Engineer: The site on bacterial ribosome hibernation promoting factor mixes aromatic and aliphatic side chains with charged ones, across helices and neighbouring loops. How does a nanobody cover the greasy parts while satisfying the polar groups?

The target is MQITITGHKIDITPALRKYTEEKVAKVKRYLNATISAHVVLKVEKLSHIAEVTIHANNVDLHGVEKTGNLYAAIDNVMDKIDRQAKKHKGKIQTKRKGAKSASDS

The starting nanobody is EVQLVESGGGLVQPGGSLRLSCAASDYISSFFMTGWYRQAPGKGREFVAAIFRTGSTVYADSVKGRFTISRDNSKNTVYLQMNSLRAEDTAVYYCAAEKDPGVNGGYWGQGTQVTVSS

Analyst: All structures and binding outcomes here are computed, not measured. Numbering is sequential along each chain, with no antibody scheme. Initially, the binder's framework and CDR2 cover target P14, A15, K18 and Y19, CDR2 also touches target Y71, and CDR3 reaches target D11, T13 and L70.

Engineer: Do the mutations T54->E, S56->G and V103->P make the binder less effective?

Analyst: Yes, less effective in the prediction, so the start remains the baseline. In CDR2, T54 and S56 both touch target Y71, with S56 hydrogen bonding to it. Losing that support may matter, but the mutant has no reliable pose to confirm it.

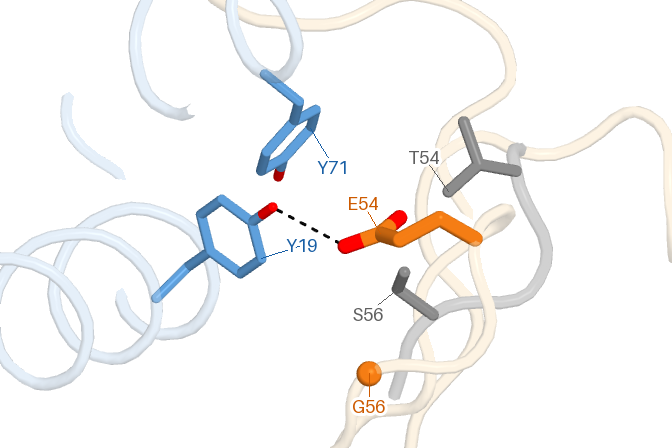
T54->E and S56->G near target Y19 and Y71, with old side chains gray, new ones orange and target residues blue. Throughout, dashed lines are the polar contacts of just the one model drawn; the text follows the consensus of the predictions, so the two can differ.

Engineer: How does F32->Y with R53->S rank against the baseline?

Analyst: Far above it in predicted binding, and it becomes the baseline. In CDR1, F32 only grazes target N69 and Y71, whereas Y32 rests against both and H48, and hydrogen bonds to the G68 backbone. In CDR2, R53 has no steady partner, but S53 hydrogen bonds to target N69. Nearby T54 gains a hydrogen bond to target Y19, suggesting that the loop seats better.

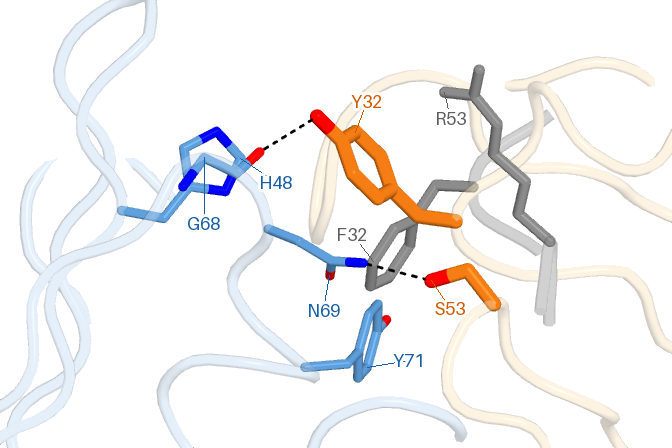
F32->Y and R53->S with target H48, G68, N69 and Y71.

Engineer: Would Y32->L, P101->F and G106->L be a gain or a loss?

Analyst: A predicted gain, and all are carried forward. L32 keeps only target Y71, F101 in CDR3 meets target H48, L70 and Y71 just as proline does, and L106 has no steady contact. Binder G102 loses its backbone bond to target D11, but binder M33 and E98 now lean on Y71, which may compensate.

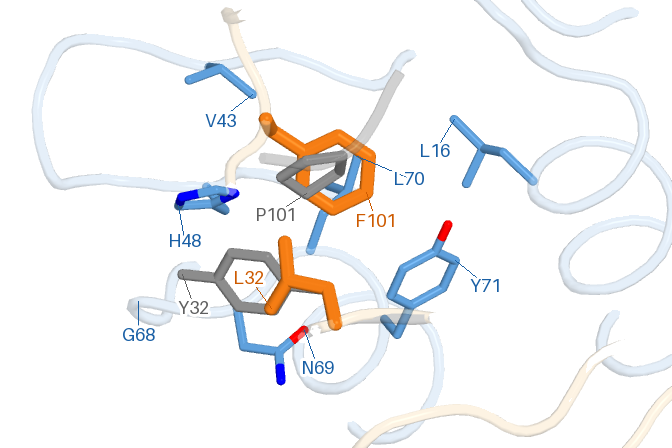
P101->F and Y32->L with target L16, V43, H48, G68, N69, L70 and Y71.

Engineer: Tell me plainly whether S53->I, V58->D and F101->T help or harm.

Analyst: They harm predicted binding badly, leaving no dependable pose. Isoleucine cannot make the serine's bond to target N69, and threonine offers less nonpolar surface than F101. V58 in CDR2 lies against target K18, Y19 and E22, where aspartate might be repelled by the glutamate. Any of these could be responsible.

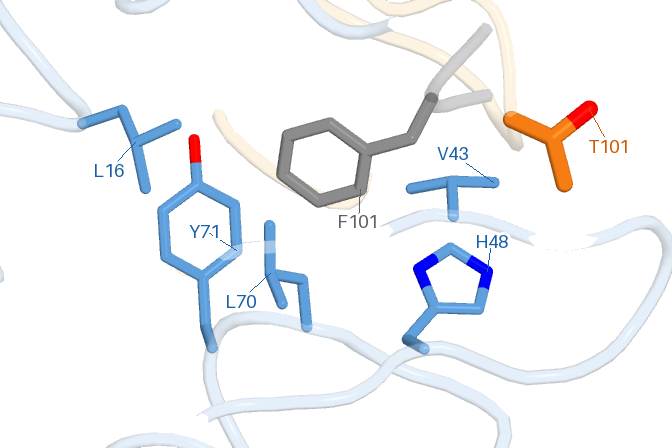
F101->T, laid onto the earlier design's pose, with target L16, V43, H48, L70 and Y71.

Engineer: With A50->G, S53->R and G102->S, does it bind more tightly or more loosely?

Analyst: Much more loosely, by prediction, and the model cannot place it with confidence. In the baseline, A50 and G102 merely brush target A15 and K9, respectively. Restoring arginine removes the serine that bonds to target N69, a plausible but unisolated cause.

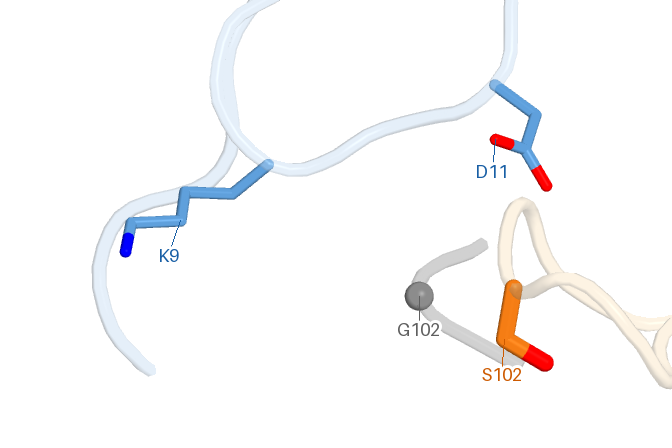
G102->S with target K9 and D11.

Engineer: Do S53->G and S56->D make it less effective?

Analyst: Yes, far less, as modelled. G53 loses the bond to target N69. D56 turns the serine's hydrogen bond with target K23 into a salt bridge, but also sits near the like charge of target D75. Binder T54 loses its bond to target Y19 too, so the salt bridge apparently cannot cover the costs.

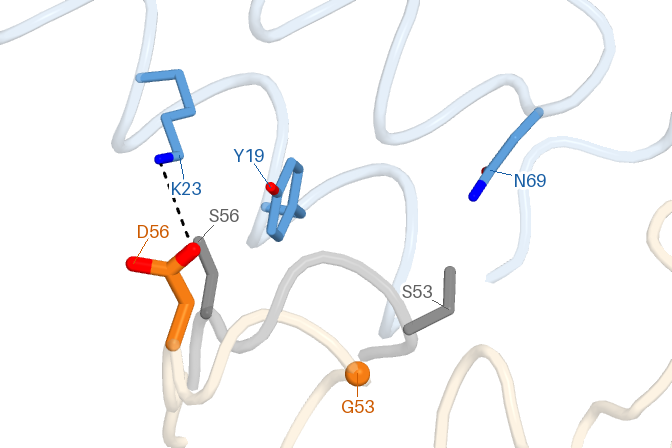
S56->D and S53->G with target Y19, K23 and N69.

Engineer: Where does E98->H with F101->D rank?

Analyst: Far below the baseline in the prediction. In CDR3, H98 preserves the glutamate's hydrogen bond and packing with target Y71. D101, however, abandons target H48, L70 and Y71, and framework contacts with target P14 and K18 disappear. A carboxylate probably suits that largely nonpolar patch poorly.

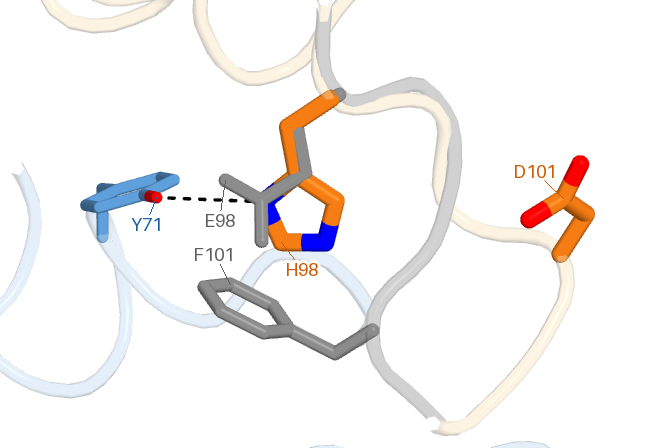
F101->D and E98->H with target Y71, the old binder laid onto the new pose.

Engineer: Are T34->V, D100->F and F101->P a gain or a loss?

Analyst: A computed gain, giving a new baseline. The restored proline keeps target H48 and L70, gives up Y71 and reaches I10 and V43, while binder V103 settles against target D11. Positions 34 and 100 have no steady target contact before or after. They may shape the loops, so proline alone cannot take the credit.

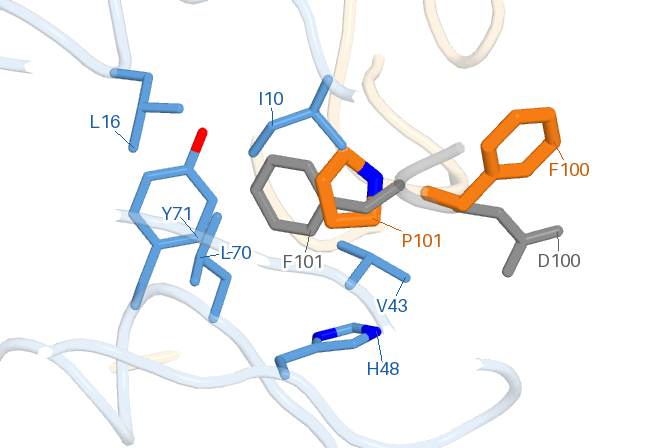
F101->P and D100->F with target I10, L16, V43, H48, L70 and Y71.

Engineer: Do L32->K, S56->Q and V58->W help or harm?

Analyst: They are predicted to harm it greatly. K32 and Q56 keep their predecessors' partners, but W58 retains target K18 while losing Y19 and E22. Framework Y37 and F47 leave target P14, and F47 also leaves A15. Despite new CDR3 contacts, the bulky indole may be prying the framework away.

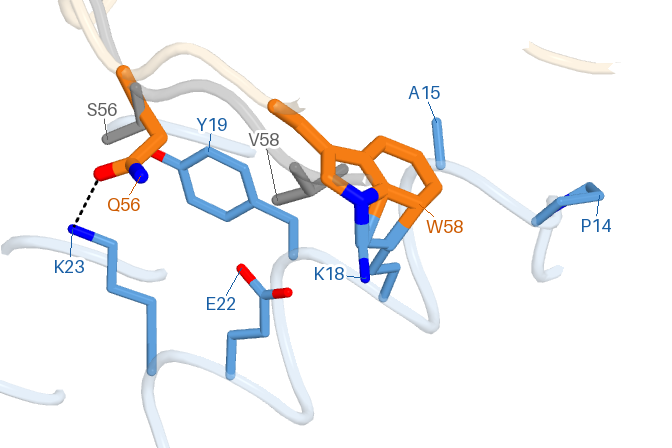
V58->W and S56->Q with target P14, A15, K18, Y19, E22 and K23.

Engineer: Is binding tighter or looser with F52->W, T54->R and S56->A?

Analyst: The prediction is far looser. In CDR2, W52 keeps target Y19 and Y71 but trades A15 for L16. R54 forms a salt bridge with target D75, yet gives up threonine's bond to Y19 and its packing against Y71 and A72. A56 loses target K23, and binder S53 loses target N69. The larger side chains seem to disrupt a close polar fit.

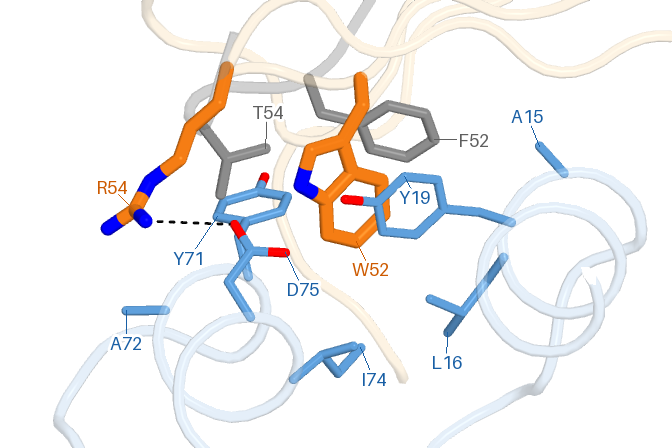
F52->W and T54->R with target A15, L16, Y19, Y71, A72, I74 and D75.

Engineer: Do L32->V, P101->A and V103->Q make it less effective?

Analyst: No, it is expected to be about equally effective, and the baseline stays. V32 still touches target N69 and Y71. A101 keeps target L70 and gains Y71 but loses I10, V43 and H48, while Q103 moves from target D11 to V43. Binder G102 regains its backbone bond to D11, perhaps balancing the losses.

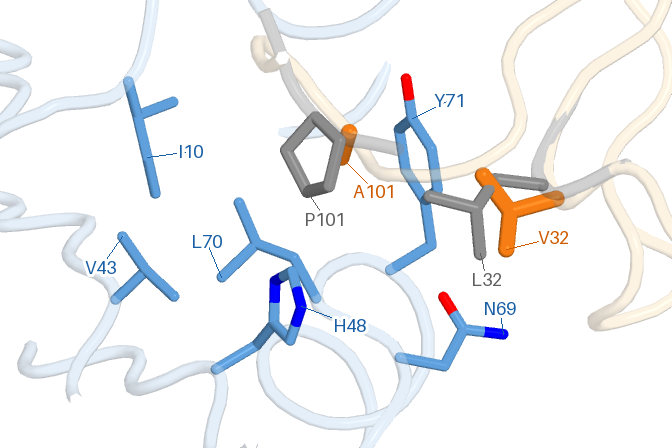
P101->A and L32->V with target I10, V43, H48, N69, L70 and Y71.

Engineer: How should F52->P, S53->T and E98->V be ranked?

Analyst: Far below the baseline computationally, with no trustworthy pose. Proline removes the aromatic ring that spans target A15, Y19 and Y71, and valine cannot make the glutamate's bond to Y71. T53 retains a hydroxyl, but its own effect cannot be separated.

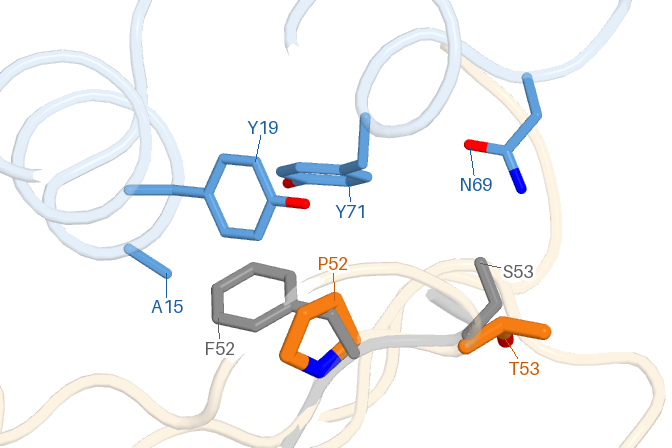
F52->P and S53->T, laid onto the earlier design's pose, with target A15, Y19, N69 and Y71.

Engineer: Would L32->I with V103->F be a gain or a loss?

Analyst: Neither in the prediction, so they are not kept. I32 touches target N69 and Y71 as leucine does. F103 extends from target D11 to T13 and P14, but binder P101 loses target I10 and V43, which looks like an even trade.

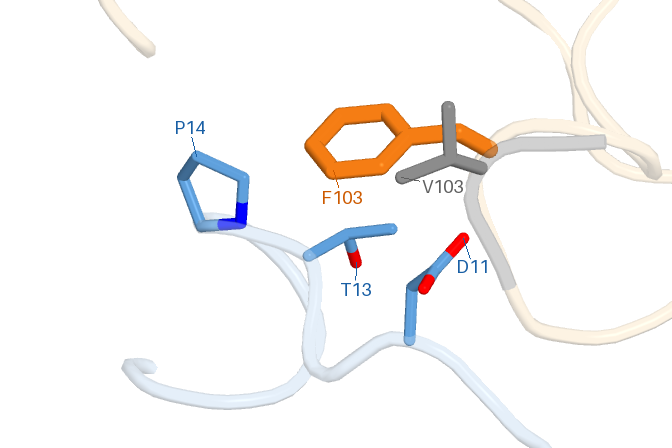
V103->F with target D11, T13 and P14.

Engineer: Plainly, do F52->Y, P101->L and L106->F help or harm?

Analyst: They harm modelled binding severely, and no convincing pose emerges. Tyrosine adds a hydroxyl where F52 fits against target A15, Y19 and Y71, leucine removes proline's backbone constraint, and L106 only skims target T13. The contacts do not identify a cause.

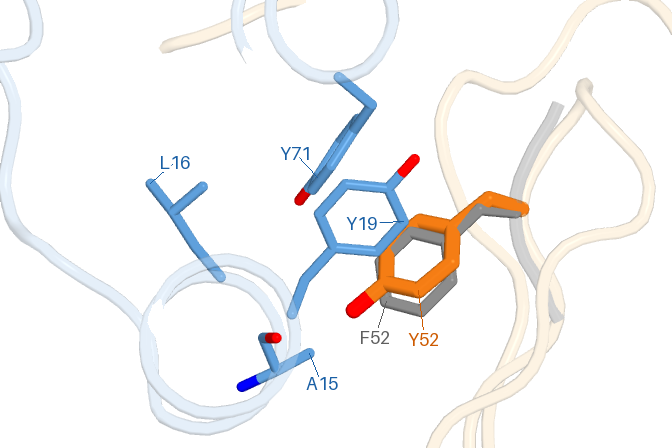
F52->Y, laid onto the earlier design's pose, with target A15, L16, Y19 and Y71.

Engineer: Does the mutant with F52->N, S53->L and Y59->F bind more tightly or more loosely?

Analyst: Far more loosely, the model predicts. N52 hydrogen bonds to target Y19 but lacks the ring's packing, L53 only brushes target N69, and position 59 stays marginal. Binder T54 loses target Y19, Y71 and A72. New contacts from binder M33 and Y37 apparently cannot replace this CDR2 network.

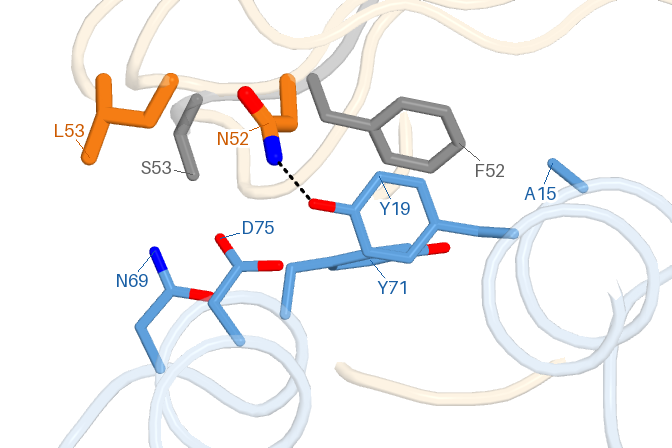
F52->N and S53->L with target A15, Y19, N69, Y71 and D75.

Engineer: Do S56->Y, V58->A and L106->I make it less effective?

Analyst: No, predicted binding is about equal, so the baseline holds. Y56 lies against target Y19 and K23 and hydrogen bonds to E22 instead of K23. I106 meets target T13, and the binder's Y59 backbone bonds to target K18. These may offset A58 losing Y19 and only grazing K18 and E22.

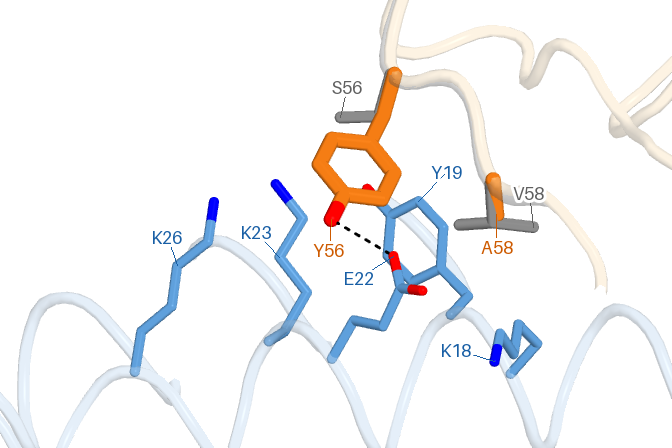
S56->Y and V58->A with target K18, Y19, E22, K23 and K26.

Engineer: Which design is best overall, and what does this target want?

Analyst: The best carries F32->L, T34->V, R53->S, D100->F and G106->L, with proline back at 101. It has a confident modelled interface and far better predicted binding than the start.

Its sequence is EVQLVESGGGLVQPGGSLRLSCAASDYISSFLMVGWYRQAPGKGREFVAAIFSTGSTVYADSVKGRFTISRDNSKNTVYLQMNSLRAEDTAVYYCAAEKFPGVNGLYWGQGTQVTVSS

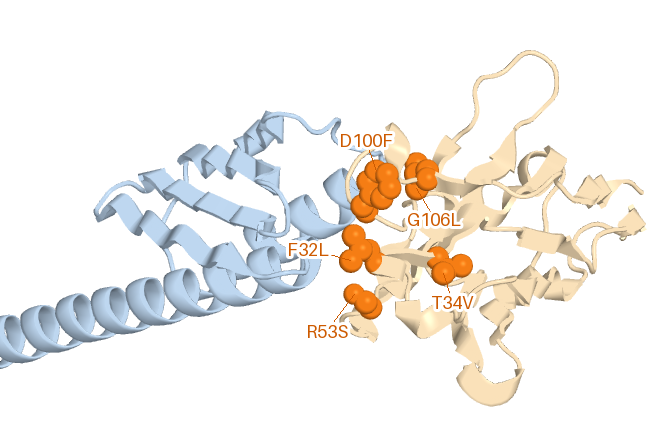
The final complex, target pale blue and binder pale orange, with side chains that differ from the start as orange spheres.

Analyst: The predictions favor a CDR2 with phenylalanine at 52 against target A15, Y19 and Y71, and small hydroxyl side chains at 53 and 54, serine bonding to target N69 and threonine to Y19. Every mutant replacing one of these fares worse, though always alongside other mutations. Binder E98 bonds to target Y71, framework Y37 and F47 cover target P14, and binder D61 and K64 pair with target K18 and E22.

They also favor a nonpolar residue at 101 against target L70, with proline, phenylalanine and alanine all workable, although leucine appears in a much poorer mutant. Position 32 accepts leucine, valine or isoleucine, 56 suits serine or tyrosine, 58 suits something small and nonpolar, and 103 is tolerant. The changes to avoid, as far as combined mutations reveal, are charge at 54 or 101, bulk at 53, tryptophan or aspartate at 58, and salt bridges gained at the expense of the CDR2 hydrogen bonds.